User: The residue that catches my eye on this target is a tyrosine in a surface loop, with acidic residues close by. The target is aminoglycoside N(6')-acetyltransferase type 1 from Bacillaceae, and the binder is an 88-residue minibinder. Here are the two chains.
Target sequence: MEKIIEASTDHLHALTKLGISLWPENEFEALKDEFATLIDRDQHKILLTLIEEQTVAFIHLSIRNDYVEGSNSSPTGYVEGIYVSPEYRKQGISRRLFKEGRKWLLHKGCKQVGSDIEWSNQVSYEFHKSIGFKEANRLITFIQDL
Starting binder sequence: MSRAERVLENVREVSRDVPFLFKRRAERLAYRLNRPEGREAIAEYLRGHPEAAEEILAIMSEFARLNGGDYSFLSPEGREFLERAARR

A model of the two together, with the target as the first chain:
């Protein structure tokens, strides 16, 4: 049976495994510490999908007060990350996670939510020289009215 | 303590406590500031939401601190944009 819950400290190991799959450049313990901080922050929400007690997906949402591309409102919600284990894809899990997260964003007073995806492998090795990043390493960004 | 100082202190706490999130956020903001269309979009946003200027400045200031204490990651136009935003 699928259920969606808020992440807690009991889920940090499973959550961090999913996070490493999404952002493989991170070290496990460092990302786990970061998630531990985020699950208690008022301006952040991490939701999990459990299927038969297995953590198979997460969404991390935040409230931003800086610029979000495409937005014309503040505060703006943001999807910091969303990931579904490969074996569970194409079953509507990410859509249901976002739908639950959308409720939280509305509760926080957001009128819009931004998001992005990285199209290719991260090309961050030339950060200093890439003043504003190279065209070949583009982000695909999204905005949605709530 | 001024509002700008409180915002910067909060940004530094975020940078320390959630460095991966902060780095991604800062890099995306710097990318926008380095492009004419990004600066125009941010300027339009700030006309409707001037309070965001302090957050933008704080993020870039902390990112500069982490990258050698200067703004070399921004073009001259990006740096000029930040200076104009700071004078609001």
């Amino acid at each position: 049976m699928e259920k969606i819950i808020e992440a807690s400290t009991d889920h940090l190991h499973a959550l961090t495994k999913l996070g490493i799959s999404l952002w493989p450049e991170n070290e496990f313990e460092a990302l786990k510490d970061e998630f531990a901080t985020l699950i208690d922050r008022d301006q952040h929400k991490i939701l999990l999908t459990l299927i038969e007690e297995q953590t198979v997906a997460f969404i991390h949402l935040s409230i931003r007060n800086d610029y979000v591309e495409g937005s014309n409102s503040s505060p703006t919600g943001y999807v910091e990350g969303i990931y579904v284990s490969p074996e569970y894809r194409k079953q509507g899990i990410s859509r249901r996670l976002f739908k639950e997260g959308r409720k939280w964003l509305l509760h926080k007073g957001c009128k819009q939510v931004g998001s992005d995806i990285e199209w290719s492998n991260q090309v961050s090795y030339e950060f200093h020289k890439s003043i504003g990043f190279k065209e070949a390493n583009r982000l695909i960004t999204f905005i949605q009215d709530l | 303590m001024s509002r700008a100082e409180r915002v910067l202190e909060n940004v530094r706490e975020v940078s320390r406590d959630v460095p991966f999130l902060f780095k991604r956020r800062a890099e995306r903001l710097a990318y926008r500031l380095n492009r004419p269309e990004g600066r125009e979009a941010i300027a339009e946003y700030l006309r409707g939401h001037p309070e965001a200027a302090e957050e933008i400045l704080a993020i870039m200031s902390e990112f500069a601190r982490l990258n050698g204490g200067d703004y070399s990651f921004l073009s001259p136009e990006g740096r000029e944009f930040l200076e104009r935003a700071a004078r609001r």
What does the binder do around that tyrosine?

Model: That is the target's Tyr67, and the binder's Ile42 and Tyr45, both in helix 3, pack on it. Nearby, the binder's helix 2 runs past acidic target residues: Glu69, Glu80, Asp116 and Glu118. The start of that helix and the loop before it meet the target's Trp23, Glu34, Thr37 and Leu38. Structures and binding verdicts alike are computed here; nothing has been measured. The starting design is the first parent sequence.

User: Can you tell me whether arginine 24 to glutamine, together with glutamate 51 to glycine, improves or worsens binding to the target?

Model: It worsens predicted binding, by a wide margin. In the parent sequence, Arg24 in helix 2 packs on the target's Trp23, while Glu51 in helix 4 only grazes Ser74. The model finds no reliable placement for the double mutant, so there are no new contacts to read. Glutamine is shorter and uncharged, which may weaken the hold at 24, but the glycine could also be to blame. The parent sequence stays.

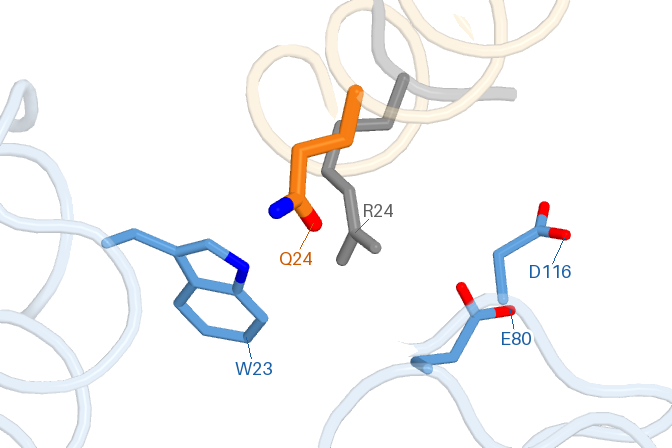
Arginine 24 to glutamine near the target's Trp23, Glu80 and Asp116, with the old side chain gray, the new one orange and the target's residues blue. In every panel, a dashed line is a polar contact in that particular model; the text goes by what most predictions agree on, which may be fewer bonds.

User: I'm tempted to drop tyrosine 31 to tryptophan with leucine 74 to phenylalanine. Would that mean missing a better binder?

Model: No, it is predicted to bind about the same. Tyr31 in helix 2 hardly reaches the target's Glu135, whereas the tryptophan packs on Arg138. Position 74 has no steady contact before or after. Meanwhile the binder's Arg28 loses its salt bridge with Glu118, which may offset the tryptophan's gain. Neither mutation is carried forward.

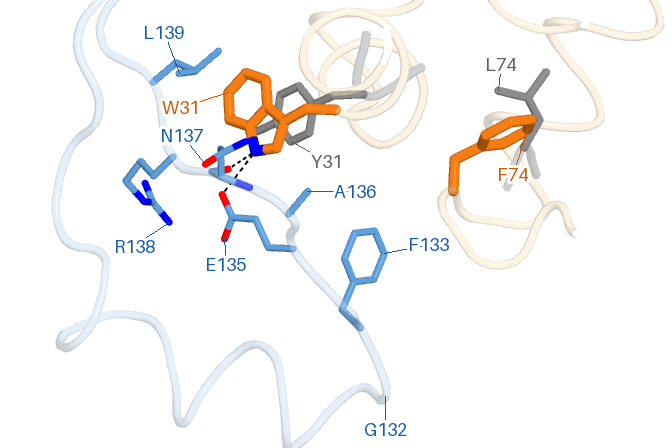
Tyrosine 31 to tryptophan and leucine 74 to phenylalanine, with target residues including Phe133, Glu135, Arg138 and Leu139.

User: Does pairing arginine 24 to histidine with tyrosine 45 to leucine render the binder less effective at binding the target?

Model: Yes, far less effective by prediction, and again the complex has no trustworthy pose. Tyr45 is well used in the parent sequence: it packs on the target's Tyr67, Ser71, Asn72 and Ser73, and its side chain hydrogen-bonds to the backbone of Ser73. Leucine has no polar group to make that bond, a likely part of the loss. Arg24 changes too, so the blame can't be divided. The parent sequence is unchanged.

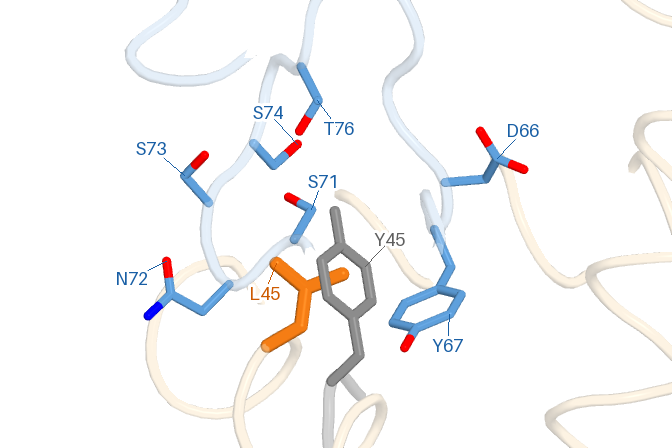
Tyrosine 45 to leucine beside the target's Tyr67, Ser71, Asn72 and Ser73.

User: Do valine 18 to alanine and arginine 28 to histidine make this binder stickier to the target?

Model: Yes, stickier in the predictions, and both mutations join the parent sequence. Val18, in the loop before helix 2, packs on the target's Glu34, Thr37 and Leu38; alanine keeps Glu34 and Leu38. Arg28 gives up salt bridges with Asp116 and Glu118, and the histidine packs on Leu139. Elsewhere, the binder's Asp17 gains a backbone hydrogen bond to Thr37 and packs on it, and Ile56 now packs on Asp66. The smaller alanine may make room for Asp17's approach, though this design doesn't separate the two mutations.

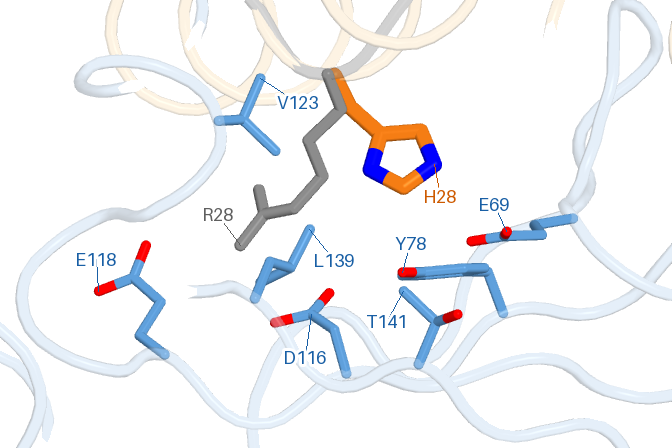
Arginine 28 to histidine near the target's Asp116, Glu118 and Leu139.

User: Does arginine 24 to alanine, with leucine 29 to proline, improve or worsen binding?

Model: It worsens it, and the predicted drop is large. In the new parent sequence, Arg24 forms salt bridges with the target's Glu80 and Asp116, and its side chain hydrogen-bonds to the backbone of Glu80. Alanine can do none of this. Leu29 contributes little contact, but proline tends to disrupt a helix, so either mutation could explain why no dependable pose emerges. Both are left out.

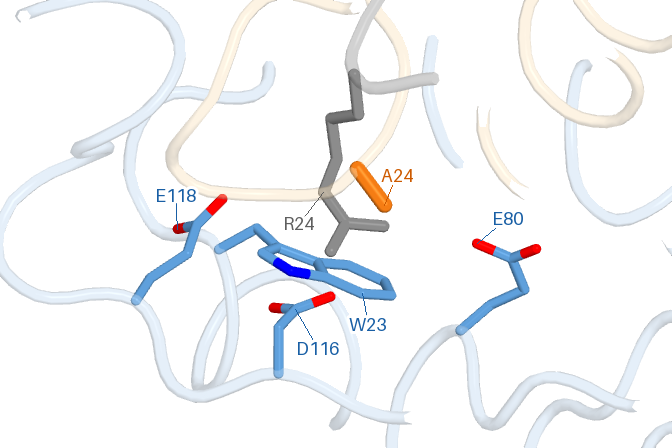
Arginine 24 to alanine, laid onto the earlier design's pose, near the target's Trp23, Glu80, Asp116 and Glu118.

User: Suppose I skip alanine 18 to valine with phenylalanine 73 to isoleucine. Would I miss a better binder?

Model: No, drop it; binding is predicted to decline. Valine regains contact with the target's Thr37, but the neighboring Asp17 loses both its packing there and its backbone hydrogen bond. Position 73 touches nothing steadily in either version. The extra bulk at 18 probably pushes Asp17 away from Thr37. Alanine stays at 18 in the parent sequence.

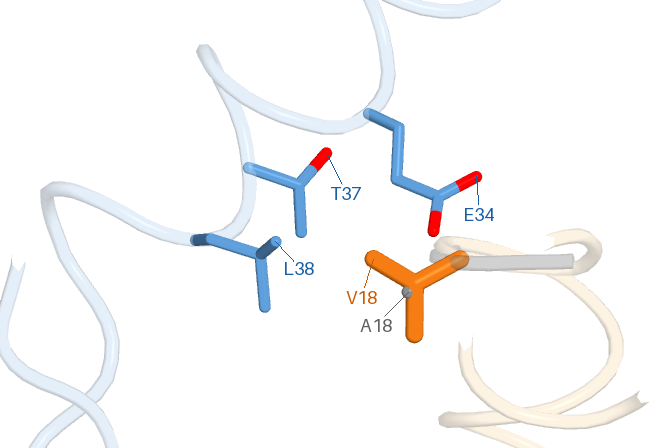
Alanine 18 to valine against the target's Glu34, Thr37 and Leu38.

User: Is the binder less effective with glutamate 27 to tyrosine and arginine 32 to alanine?

Model: No, it is expected to be equally effective. Residue 27 makes no steady contact either way. Arg32, also in helix 2, packs on the target's Glu69 and forms a salt bridge with it, while alanine only brushes Tyr67. However, the binder's Arg35 picks up a salt bridge with Glu69, and Leu29 packs on Tyr67. Arg35 may stand in for the missing charge. The parent sequence carries on as it was.

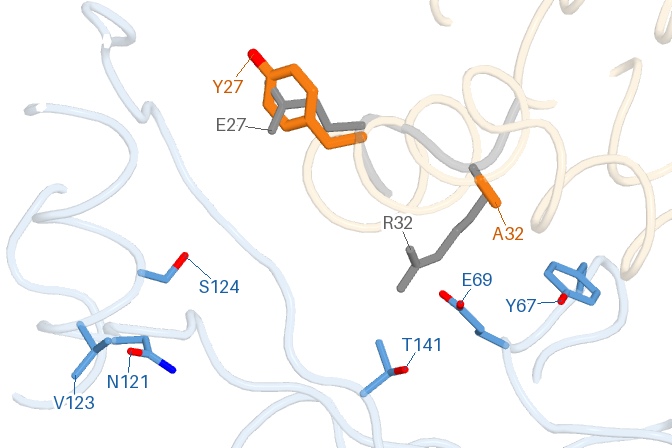
Glutamate 27 to tyrosine and arginine 32 to alanine, with target residues including Tyr67, Glu69 and Thr141.

User: What about arginine 24 to histidine alongside arginine 25 to tyrosine: is that binder stickier?

Model: No, it is predicted to be much less sticky, with no pose worth reading. Arg24 has its bonds to the target's Glu80 and Asp116. Arg25 has a salt bridge with Asp66, though it also sits close to the like-charged Arg64. The pair swaps two positive side chains for one that is mostly neutral and one that is fully so, which probably suits this acidic patch poorly. Neither mutation is kept.

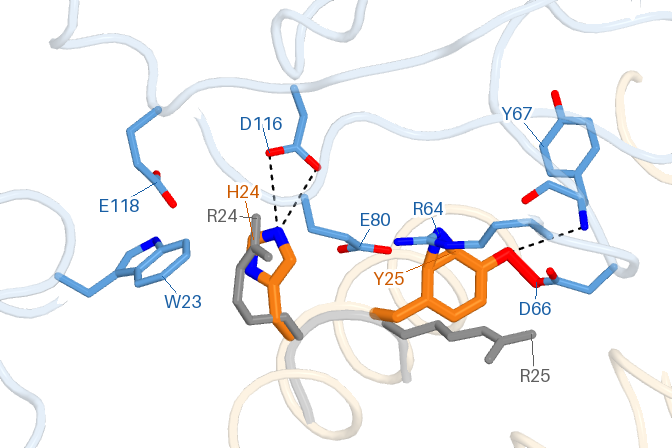
Arginine 24 to histidine and arginine 25 to tyrosine near the target's Arg64, Asp66, Glu80 and Asp116.

User: Can you tell me whether alanine 18 to arginine plus phenylalanine 20 to isoleucine improves or worsens binding?

Model: It worsens it, with a large predicted loss. Arg18 still packs on the target's Glu34 and Leu38 and gains hydrogen bonds to Thr37, but it sits near the like-charged Arg41. The binder's Glu13 loses its salt bridge with Arg41, and Asp17 loses Thr37. At the start of helix 2, Phe20 packs on Trp23 and Asn26; isoleucine gives up Trp23 for Leu31 and Glu34. Repulsion from Arg41 is a plausible cause, but the lost aromatic may matter as well. The parent sequence holds.

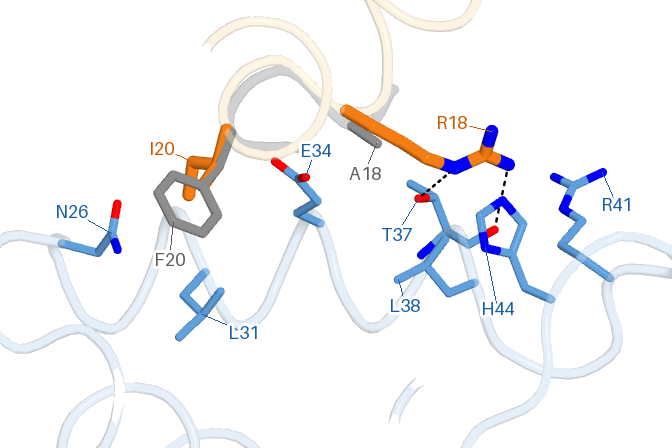
Alanine 18 to arginine and phenylalanine 20 to isoleucine near the target's Asn26, Glu34, Thr37 and Arg41.

User: I'm inclined to leave out proline 19 to aspartate with isoleucine 59 to threonine. Is that a better binder lost?

Model: No, leave it out; predicted binding falls sharply. Pro19 barely meets the target's Glu34, while Asp19 makes a backbone hydrogen bond to it, and the binder's Leu21 newly packs on Leu38. Against that, Ile59 in helix 4 packs on Asp66 and threonine scarcely reaches it. Placing a negative aspartate by Glu34 may also be unfavorable. The two effects can't be separated, and the parent sequence remains.

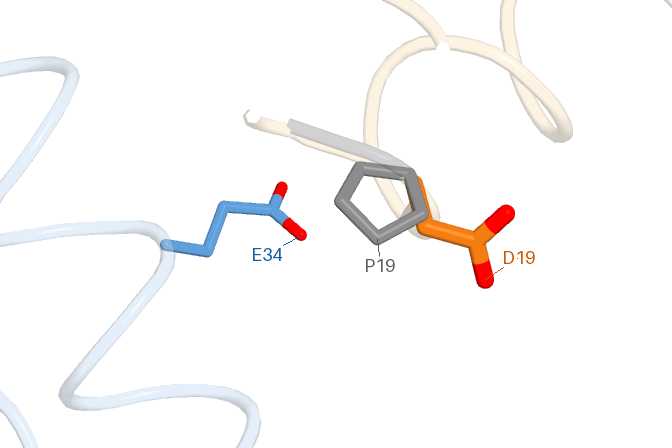
Proline 19 to aspartate beside the target's Glu34.

User: Does alanine 18 to methionine, with glutamate 27 to tyrosine, make the binder less effective?

Model: Yes, much less effective according to the model. Methionine packs on the target's Glu34, Thr37 and Leu38, one residue more than alanine, yet Asp17 loses its backbone hydrogen bond to Thr37. Tyr27 only grazes Asn137. Since tyrosine 27 looks harmless in its earlier pairing, the bulky methionine is the likelier culprit, though that isn't proof. Alanine 18 and glutamate 27 stay.

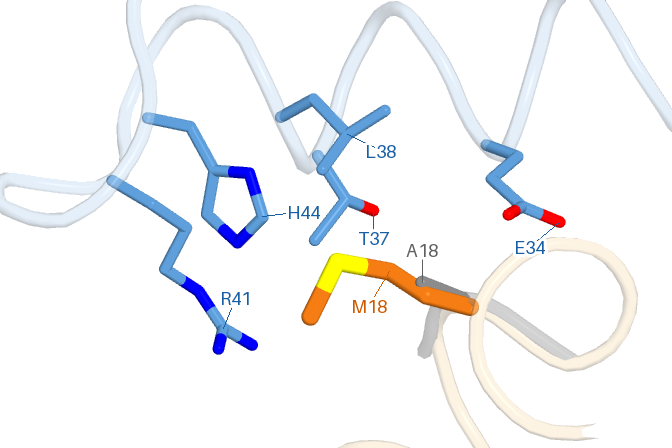
Alanine 18 to methionine against the target's Glu34, Thr37, Leu38 and Arg41.

User: Do valine 14 to isoleucine and arginine 32 to methionine make it stickier?

Model: No, far less sticky in the predictions, and the pose can't be trusted. Val14 in helix 1 has only slight contact with the target's Arg41. Arg32 has its salt bridge with Glu69, which methionine cannot form. Yet alanine at 32 is predicted to be neutral, so losing that bridge isn't a sufficient explanation. The contacts leave this result open, and the parent sequence is kept.

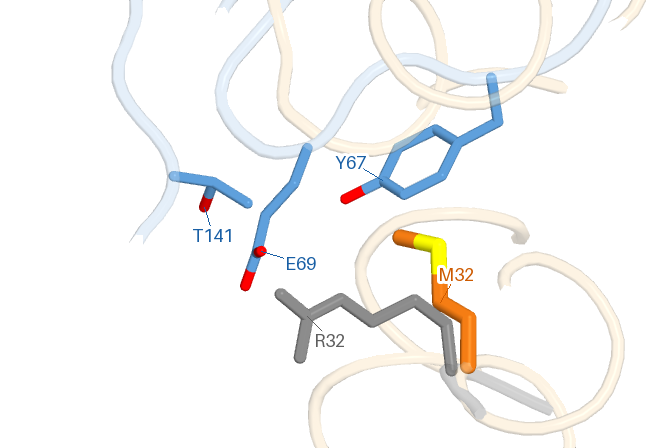
Arginine 32 to methionine, laid onto the earlier design's pose, near the target's Tyr67, Glu69 and Thr141.

User: Arginine 25 to glutamate and tyrosine 31 to glutamate: improvement or not?

Model: Not an improvement: binding is predicted to be far worse, without a convincing pose. Arg25 pairs with the target's Asp66, and Tyr31 has no steady contact. Glutamate at 25 would put like charge near Asp66, and a second one adds more negative charge to a helix facing an acidic surface. That probably hurts, although the design can't say which glutamate hurts more. Neither is carried on.

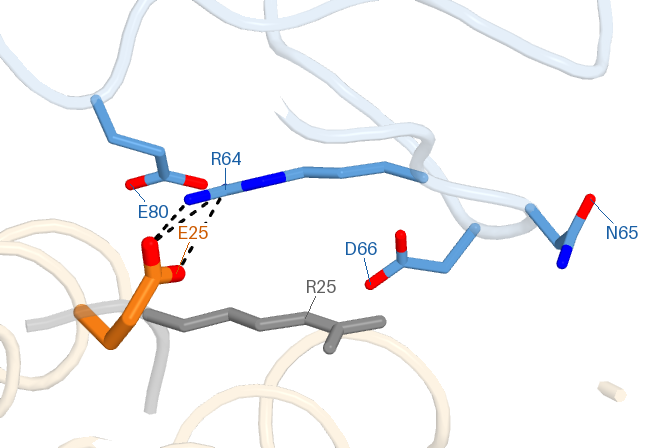
Arginine 25 to glutamate near the target's Arg64, Asn65, Asp66 and Glu80.

User: If I drop aspartate 17 to asparagine with histidine 49 to phenylalanine, do I miss a better binder?

Model: Yes, keep it; it is predicted to bind better, and both mutations enter the parent sequence. Asparagine 17 retains the backbone hydrogen bond to the target's Thr37 and the packing there, losing only a salt bridge with Arg41. In the loop before helix 4, His49 hydrogen-bonds to the backbone of Asn72 and packs on Ser73 and Ser74. Phenylalanine trades that bond for packing on all three. Its larger aromatic surface may suit this loop, but the gain belongs to the pair.

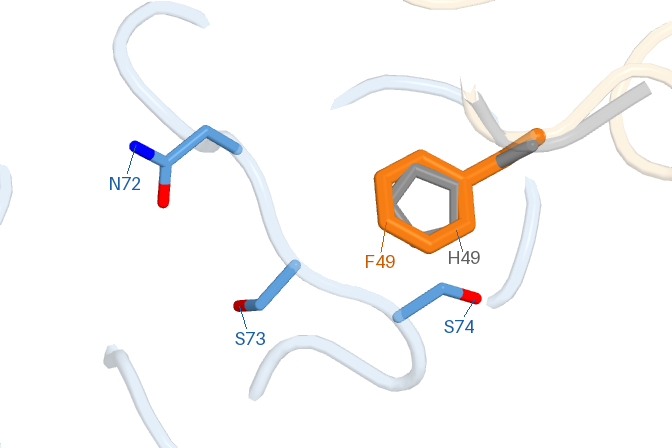
Histidine 49 to phenylalanine over the target's Asn72, Ser73 and Ser74.

User: Does alanine 18 to leucine, joined by phenylalanine 49 to tryptophan, render the binder less effective?

Model: Yes, far less effective by prediction. Leu18 adds contact with the target's Thr37, but Asn17 loses its backbone hydrogen bond and packing there. Trp49 covers the same Asn72, Ser73 and Ser74 as phenylalanine, while the binder's Ala52 loses Asp66. Bulk at 18 again seems to displace residue 17, though tryptophan's share is unknown. The parent sequence doesn't change.

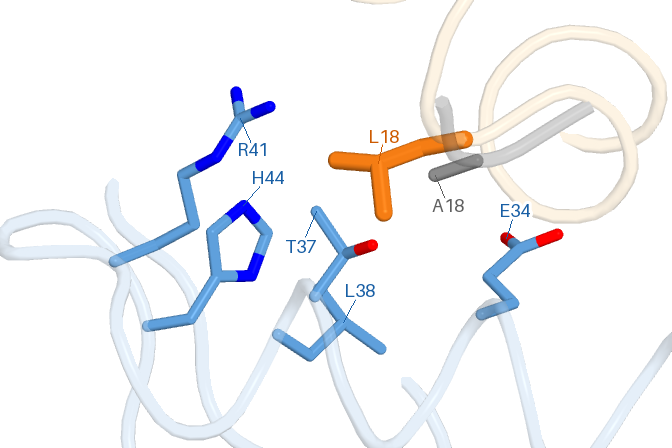
Alanine 18 to leucine against the target's Glu34, Thr37, Leu38 and Arg41.

User: And tyrosine 31 to asparagine with glutamate 55 to tyrosine: is that stickier?

Model: No, about equally sticky in the model. Tyr31 only skims the target's Asn137 and Leu139, and asparagine has no steady contact. In helix 4, Glu55 and its tyrosine replacement both pack on Asn65 and Asp66. Tyr45 loses its contact with Asn72. Little of the main interface changes, which fits the neutral result. The mutations are not adopted.

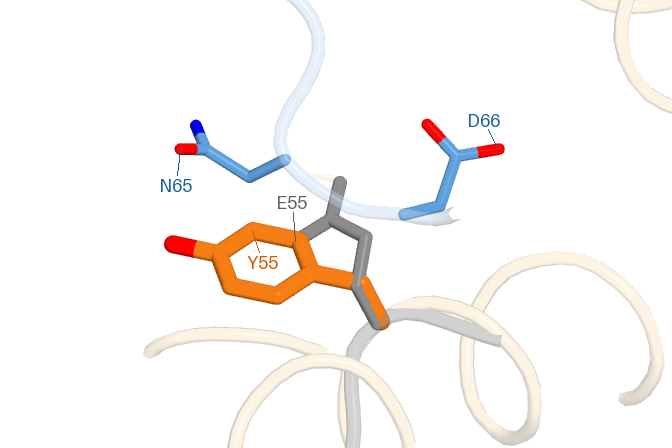
Glutamate 55 to tyrosine beside the target's Asn65 and Asp66.

User: Do asparagine 17 to serine and proline 19 to serine improve or worsen binding?

Model: They worsen it, and the predicted loss is large. Ser17 still packs on the target's Thr37 but loses the backbone hydrogen bond. Ser19 gains hydrogen bonds to Glu34, one through its backbone. Around them, Ala18 loses its packing on Glu34, Leu21 its backbone hydrogen bond to Glu34, and Arg24 its salt bridge with Glu80. The new polar contacts probably don't repay those losses. Asparagine 17 and proline 19 remain.

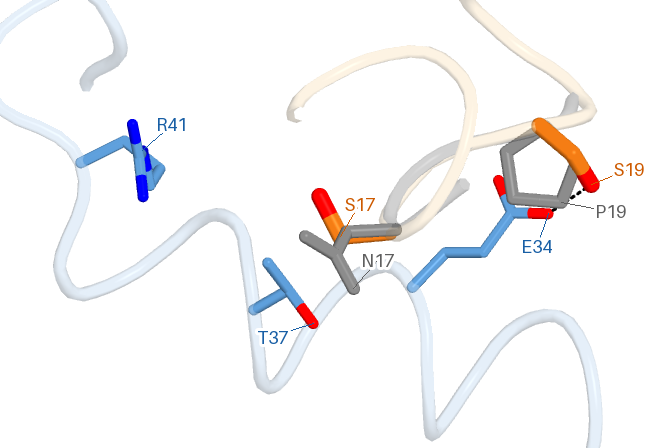
Asparagine 17 to serine and proline 19 to serine near the target's Glu34, Thr37 and Arg41.

User: I could drop arginine 25 to glutamine with glutamate 54 to aspartate. Would I be losing a better binder?

Model: Yes, keep it; predicted binding improves, and both mutations pass into the parent sequence. Arg25 has a salt bridge with the target's Asp66 but lies close to the like-charged Arg64. Glutamine packs on Arg64 and hydrogen-bonds to Asp66, so relief from repulsion is a reasonable explanation. Residue 54, in helix 4, has no steady contact before or after.

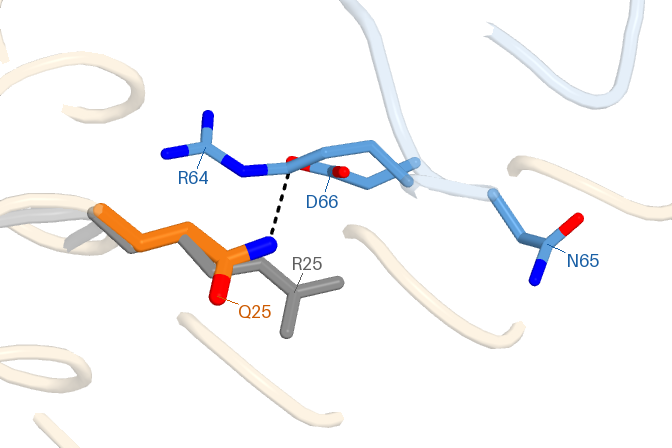
Arginine 25 to glutamine between the target's Arg64, Asn65 and Asp66.

User: Does glutamine 25 to tyrosine, with arginine 32 to lysine, make the binder less effective?

Model: Yes, much less effective in the predictions. Tyr25 still packs on the target's Arg64 but loses the hydrogen bond to Asp66. Lys32 keeps the salt bridge with Glu69 and adds packing on Tyr67, but loses a hydrogen bond to Thr141. The binder's Ile56 also loses Asp66. The missing polar contacts may contribute, in shares the pair can't reveal. The parent sequence stands.

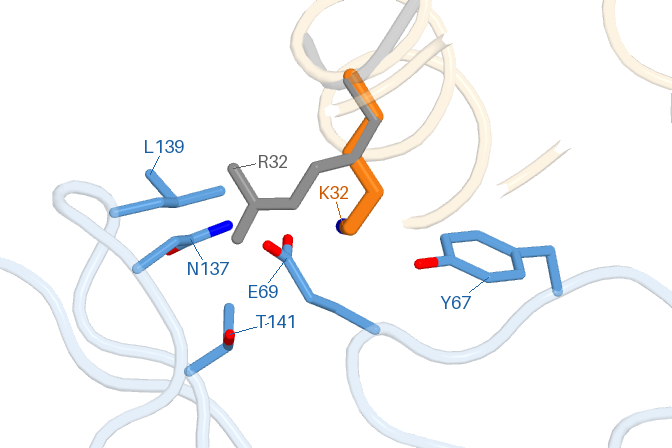
Arginine 32 to lysine near the target's Tyr67, Glu69, Leu139 and Thr141.

User: So which sequence comes out on top, and how does it compare with the start?

Model: The best is the parent sequence carrying asparagine 17, alanine 18, glutamine 25, histidine 28, phenylalanine 49 and aspartate 54. It is predicted to bind far better than the starting design, though whether it binds in reality is unknown.
Final binder sequence: MSRAERVLENVREVSRNAPFLFKRQAEHLAYRLNRPEGREAIAEYLRGFPEAADEILAIMSEFARLNGGDYSFLSPEGREFLERAARR

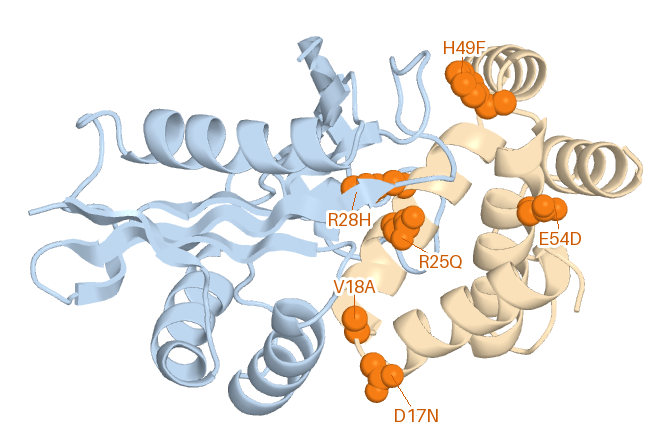
The whole final complex, target pale blue and binder pale orange, with the side chains that differ from the start shown as orange spheres.

User: What does this target want from a binder?

Model: At the target's Thr37, the predictions favor asparagine at 17 beside a small alanine at 18. Valine, methionine, leucine and arginine at 18 all fare worse, each alongside another mutation, and each disturbs residue 17's contacts. Phe20 offers an aromatic to Trp23, and proline is the safest choice seen at 19.

Facing Glu80 and Asp116, position 24 appears to need arginine: glutamine, histidine and alanine all fail there, though never tested alone. Position 25, between Arg64 and Asp66, favors a neutral, polar glutamine over arginine, tyrosine or glutamate. Histidine at 28 sits well by Leu139. Position 32 is less settled, since alanine looks neutral while methionine and lysine sit in poor pairs.

Around Tyr67 and the serine loop, the predictions favor aromatics: tyrosine at 45, which also bonds to Ser73, and phenylalanine at 49. Helix 4 does best with Ile59 kept against Asp66. What to avoid is bulk at 18, negative charge facing the target's acidic residues, and the loss of arginine 24. Position 31 tolerates tryptophan or asparagine, so it is a poor place to look for gains. Most of these lessons come from paired mutations, so single mutations would be the way to confirm them.